User: I have a 76-residue minibinder designed against a CID domain-containing protein from Pentapetalae. How does it sit on its target?

Target sequence: MNSVFSEEILADKLSKLNSTQQCIETLSHWCIFHRSKAEMVVTTWEKQFHKSEMTQKVPLLYLANDILQNSKRKGNEFVAEFWKVLPEALKNINQEGDDCGKNIVSRLGN

Starting design: MEFIYFLIMEKVEGEEALAAKELLLTFMIRALKAKNKKQFEEAKKEAKEDVEGMSEEIRKIMYDAIEEFEKRFENQ

The two are predicted to dock like this:
């Protein structure tokens, strides 16, 4: 019996995610295909985000954005779940960038 | 920085609420990704267009978020 979708499989995919458009889109499409489990997807994303270094947080943020953009035509499940976790994640990225919250993107881009 | 506009948006109700939340999240992600003023201006333009047909309450929240992020690029 093969599990096509599980928290363990998703966590592994998230840990290997890079910033290429193809990698982001492929995982995004897979997550959206399983939108009936959006809560588990977003909870797993949240866990991975907060245990990751900034270099991995950036691709995770790109993934969240791609899921939000491409899932809205199929329903609001991901927006509802991401709203529970993204404000804190964005605050975390902003704080790690600098104490005044300036130029975070240029620091992440290096 | 508290991102007060998240707290304000959290209290918005109605059929536009989830759409507005998505638009705010999308803007913020694009703004944080922006490497220069030009990319930020693109994110700002799209965010303003996206909320144009929404209530004044939602538009004000988006404009407040834009204004706060715009300050980050004043020295670029």

Advisor: The binder lays its second helix across a helical face of the target. Along that helix, L25, M28, I29 and L32 cover a hydrophobic strip that includes target L61, L68, L86 and L90, while binder E22 forms a salt bridge with target K72. The binder's first two helices together surround target W83, and its fourth reaches target N94.

All structures and effects here are computed, with outcomes taken from interface scores rather than from experiments. Each variant is compared with the template, meaning the best design so far, and mutations always refer to the binder.

User: What does R72V do?

Advisor: R72V is predicted to bind worse than the starting design, which remains the template. R72, in the binder's fourth helix, hydrogen-bonds to target N94. Valine is much shorter and has no side-chain donor, so losing that bond is a plausible cause, although the variant cannot be placed reliably on the target.

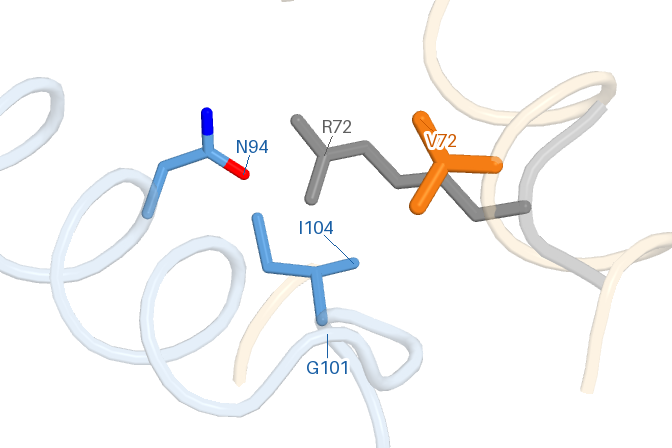
R72V is shown near target N94, G101 and I104, with the old side chain gray, the new one orange and target residues blue. Dashes in these pictures mark polar contacts in a single prediction; the description keeps to bonds found in a majority of the models.

User: And L32R?

Advisor: By the score, L32R is far inferior. Binder L32 lies late in helix 2, against target L90 and I104. No dependable pose emerges with arginine, which suggests that its long, charged side chain is hard to accommodate among these hydrophobic neighbors.

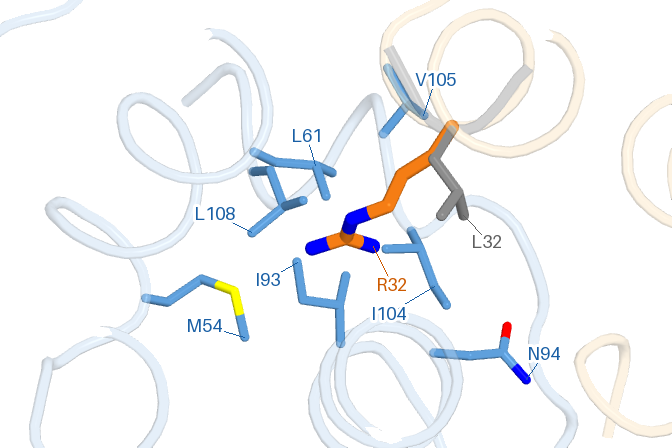
L32R is laid onto the earlier design's pose, among target residues including L61, I93 and I104.

User: How does L18Q fare?

Advisor: It is predicted to bind far worse. At the other end of helix 2, binder L18 rests on target N76 and V79. Glutamine replaces a branched hydrocarbon with a polar amide and probably covers that patch poorly, but its own contacts are uncertain.

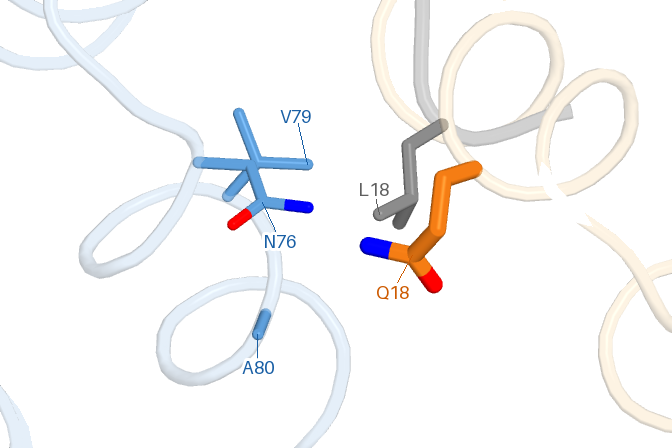
L18Q appears beside target N76, V79 and A80.

User: What about K21M?

Advisor: Predicted binding is far worse here too. Binder K21, in helix 2, lies against target W83. Lysine can offer an aromatic ring both a hydrocarbon stem and a positive charge, whereas methionine is neutral. The charge may matter, though the model gives no trustworthy arrangement in which to check this.

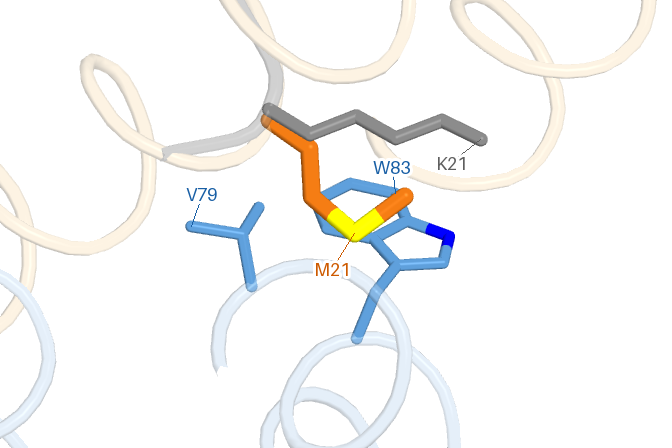
K21M is overlaid on the earlier design's pose, with target V79 and W83.

User: What happens with L24R, L25I and I29H together?

Advisor: That variant is far inferior by the score. All three sit in helix 2, where binder L24 touches target W83, binder L25 meets target L68, W83 and L86, and binder I29 meets target L61 and N65. Bringing polar groups and different branching into this region could spoil the fit. The resulting pose is unclear, however, and no single mutation can be blamed.

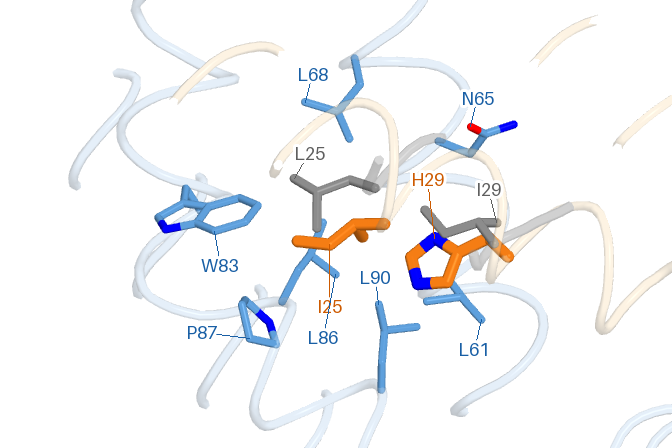
L25I and I29H are laid onto the earlier design's pose, near target L61, N65, L68, W83 and L86.

User: And L25W on its own?

Advisor: L25W is predicted to bind much worse. The leucine nestles between target L68, W83 and L86 at the center of the interface, and the tryptophan variant finds no convincing placement. Since both side chains are hydrophobic, the likely problem is excess bulk.

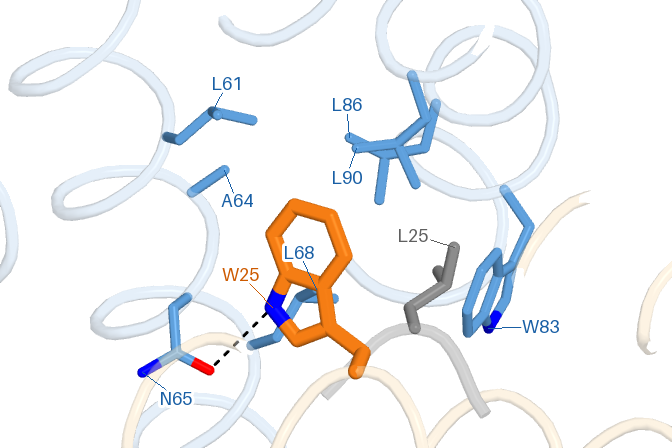
L25W is shown among target residues including L68, W83 and L86.

User: What does T26V change?

Advisor: T26V scores about the same, so the template keeps its threonine. Binder T26, midway along helix 2, hydrogen-bonds to target Q69. The similarly shaped valine simply rests against Q69, and the bond from binder E22 to that glutamine also disappears. Either these bonds contribute little or the packing makes up for them.

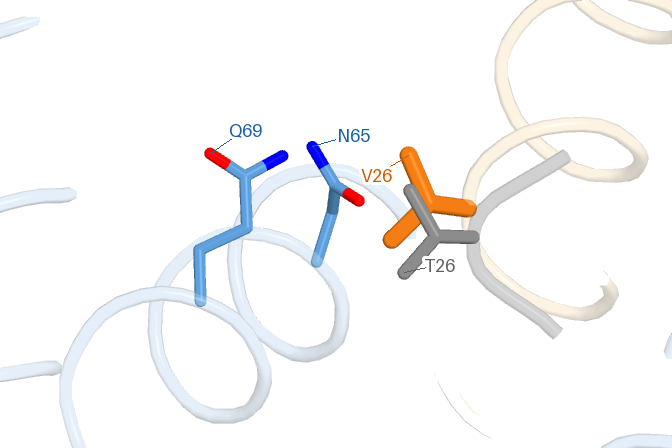
T26V is drawn with target N65 and Q69.

User: How about I29L?

Advisor: The score puts I29L far below the template. Binder I29 fits against target L61 and N65, but with leucine the complex is not modelled with confidence. The two side chains are isomers, so the inference is that shape matters here, including isoleucine's branch next to the backbone.

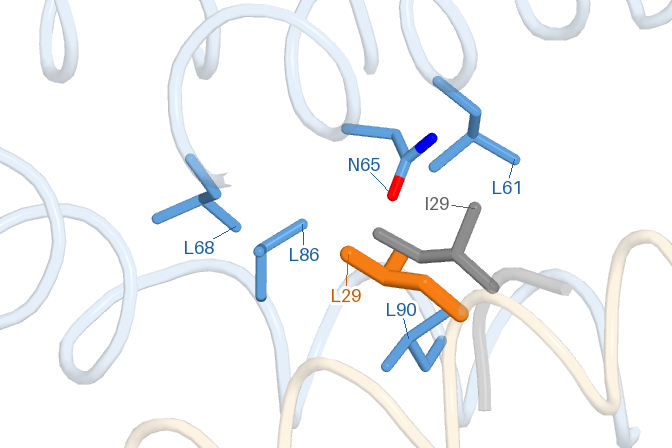
I29L appears with target L61, N65, L68, L86 and L90.

User: What comes of combining M9R, M28L and A34F?

Advisor: The combination is predicted to bind far worse. Binder M9 in helix 1 contacts target W83, binder M28 in helix 2 contacts target L90, and binder A34, in a loop, only grazes target V105. The variant adds a charge, a branch and a large ring at once, and without a reliable pose their effects cannot be told apart.

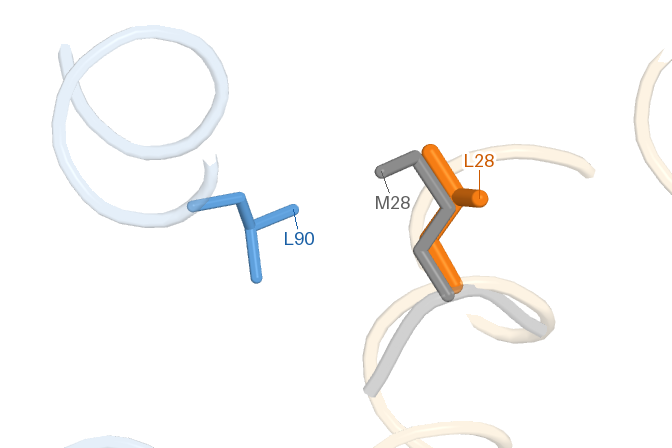
M28L is shown next to target L90.

User: And K33L?

Advisor: K33L is predicted to bind far better, and this variant becomes the template. At the end of helix 2, the lysine packs against target Y62 alone. Leucine keeps that contact and also engages target V58 and L61, so it probably suits this hydrophobic patch better than a charged side chain does. Elsewhere, binder T26 settles against target N65 and L68, while binder E22 and T26 both give up their hydrogen bonds to target Q69. Those bonds again look dispensable.

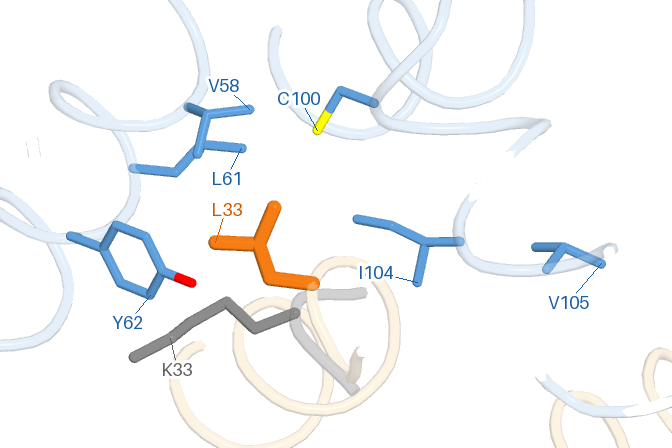
K33L is shown with target residues including V58, L61 and Y62.

User: What do I29M, R72L and F73H do together?

Advisor: They leave the design inferior by the score, and are not kept. In this template binder I29 touches target L61, N65 and L90, and methionine extends that to A64 and L86. The hydrogen bonds to target Q69 return, while binder T26 leaves target N65 and L68. In helix 4, R72L removes the bond to target N94, and position 73 has no lasting target contact either way. The decline resembles that of R72V, but its cause is not isolated.

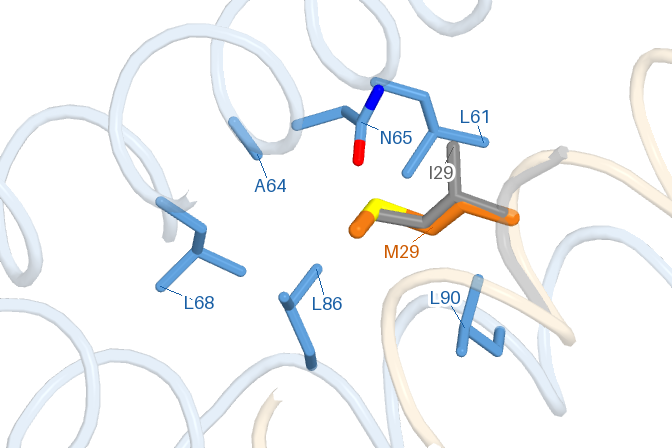
I29M is drawn among target L61, A64, N65, L68, L86 and L90.

User: How does E10L turn out?

Advisor: E10L is predicted to bind far worse. Binder E10, in helix 1, hydrogen-bonds to target W83, whereas leucine makes no consistent contact. Binder F6 also loses W83, and binder F3 loses target L90 and K91, although binder Y5 picks up K91. A hydrophobic residue here seems to disturb how the whole N-terminal segment sits.

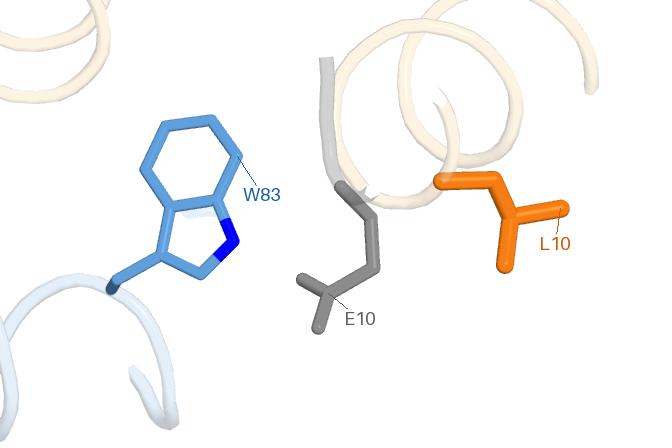
E10L appears beside target W83.

User: What about M28S?

Advisor: M28S is superior by the score and joins K33L in the template. The methionine lies against target L90, which the small serine hardly reaches. Meanwhile binder F6 gains contact with L90, and binder L25 with target F82. Removing bulk may let these neighbors seat more closely.

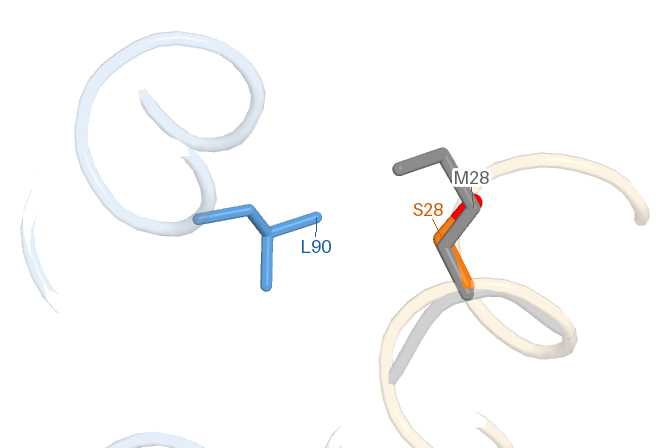
M28S is drawn next to target L90.

User: And E2S, I8R and A43I as a set?

Advisor: This variant is predicted to bind better, and all three mutations are carried forward. Binder E2, in the opening loop, only brushes target K91, and serine makes no stable contact there. Position 8 in helix 1 and position 43 in helix 3 have none before or after. Binder I29 gains target A64, but the contacts do not clearly explain the improvement or say which mutation is responsible.

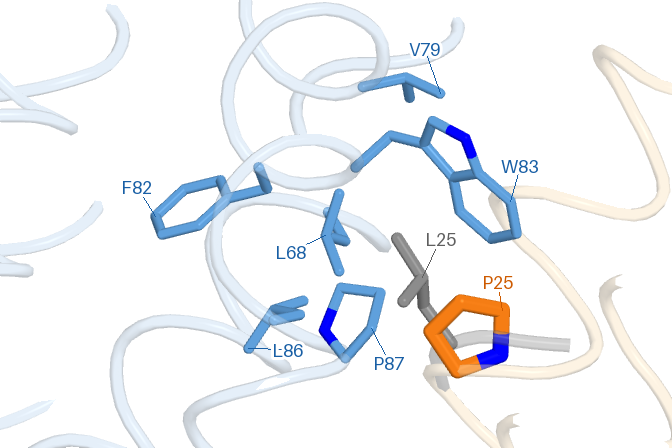
E2S is shown with no target residue close enough to be drawn.

User: What is the result of E10R, L18F and L25P?

Advisor: Together they are far inferior by the score, and the binder's placement becomes uncertain. In the template, binder E10 bonds to target W83, binder L18 touches target N76, and binder L25 sits among target L68, F82, W83 and L86. Proline is a natural suspect because it breaks a backbone hydrogen bond in mid-helix, but this variant does not test it alone.

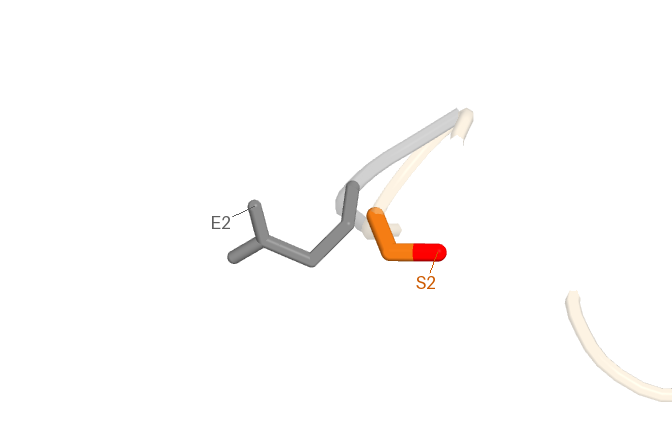
L25P appears among target residues including L68, F82, W83 and L86.

User: How does E10H compare?

Advisor: Predicted binding is essentially unchanged, and the template retains E10. Like glutamate, histidine both hydrogen-bonds to target W83 and packs against it. A negative charge therefore seems unnecessary at this position.

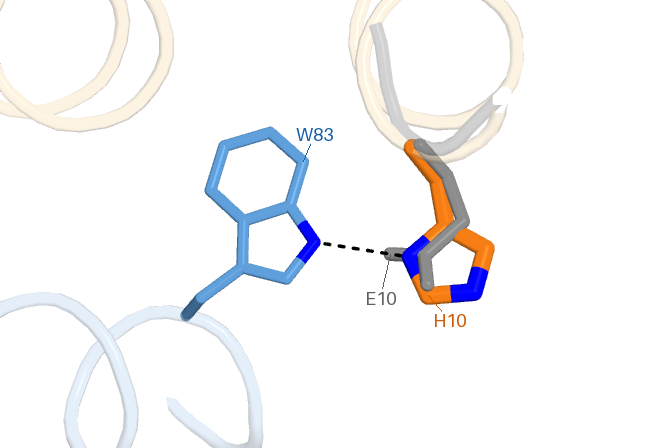
E10H is shown with target W83.

User: What does F69S do?

Advisor: F69S is about level by the score and is not adopted. Neither side chain at this helix 4 position holds a contact with the target. Binder F3 trades target L90 and N94 for P87, binder M1 loses target N94, and binder L32 gains target I93. These indirect gains and losses may roughly cancel.

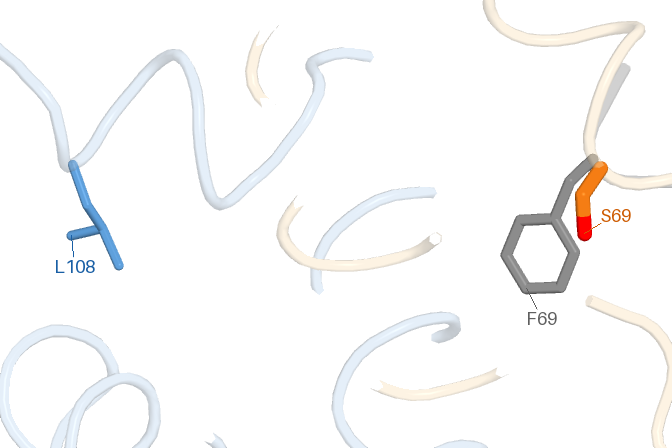
F69S is drawn with target L108.

User: And K21F, L25V and K35Q together?

Advisor: That variant is predicted to bind far worse. Binder F21 reaches target F82 and P87 as well as W83, but the shorter V25 keeps only target L68 and L86, losing F82 and W83. Loop position 35 has no regular contact in either form. The binder shifts, bringing its L18 against target W83 and its T26 into a hydrogen bond with target N65. It also loses the packing of F6 and the bond from E10 to target W83, along with the packing of E22 against target K72. The new contacts apparently fail to compensate, though the mutations' separate shares are unknown.

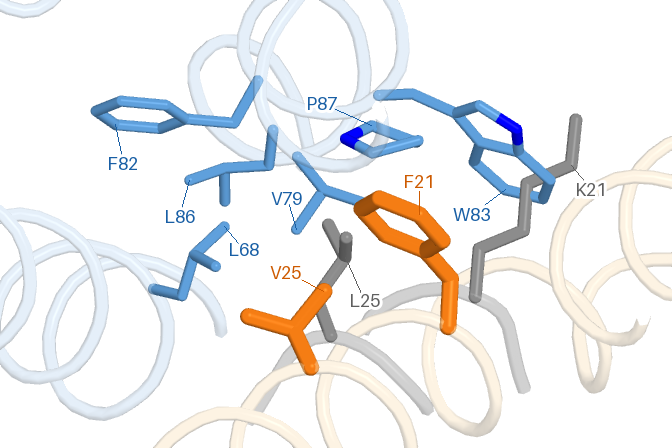
L25V and K21F are shown with target L68, V79, F82, W83, L86 and P87.

User: What about E10R alone?

Advisor: E10R makes little difference to the score, so the template stands. Arginine only skims target W83, without glutamate's hydrogen bond, so losing that bond cannot by itself explain E10L. With glutamate, histidine and arginine all tolerated, polarity looks like the common requirement. The result also points to L18F, L25P or their combination in the earlier variant containing E10R.

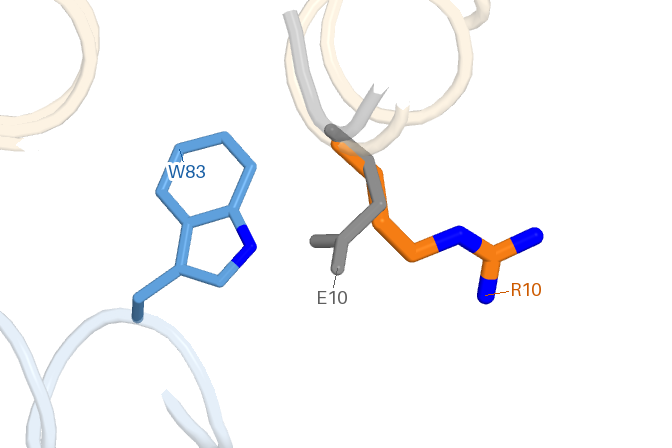
E10R appears next to target W83.

User: Which design is best overall, and what does this target want from a binder?

Advisor: The best carries E2S, I8R, M28S, K33L and A43I. It is predicted to bind far better than the starting design, with a confidently modelled interface.

Final design: MSFIYFLRMEKVEGEEALAAKELLLTFSIRALLAKNKKQFEEIKKEAKEDVEGMSEEIRKIMYDAIEEFEKRFENQ

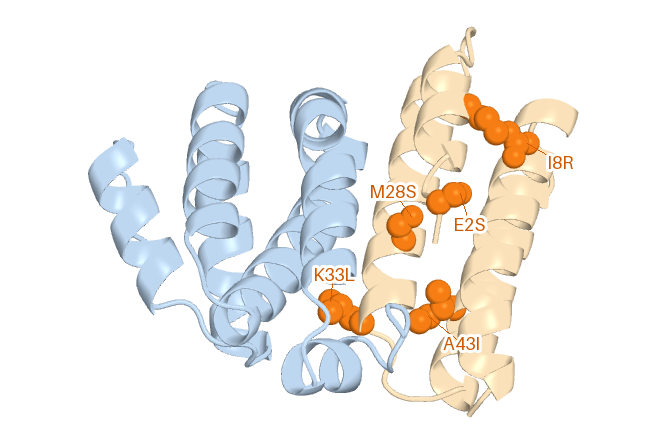
The whole final complex is shown with the target pale blue, the binder pale orange and side chains that differ from the start as orange spheres.

The predictions favor a helix with closely fitted aliphatic side chains. Binder L25 sits among target L68, F82, W83 and L86, binder I29 spans the surface from target L61 to L90, and binder L18 and L32 flank them. Leucine at binder position 33, against target V58, L61 and Y62, gives the largest predicted gain, while at position 28 a small serine is preferred to methionine.

Around target W83, the favored design keeps binder F6, M9 and K21, with a polar residue at position 10. Binder E22 retains its salt bridge to target K72, whereas hydrogen bonds to target Q69 appear optional. Arginine is preferred to valine at binder position 72, although in the final model it no longer bonds to target N94 and lies near the like charge of target R107.

In the binder, the predictions argue against arginine at 32, glutamine at 18, methionine at 21 and leucine at 10. They also disfavor tryptophan at 25 and even leucine at 29, which suggests that the center of this site needs side chains matched in size and branching as well as in hydrophobicity.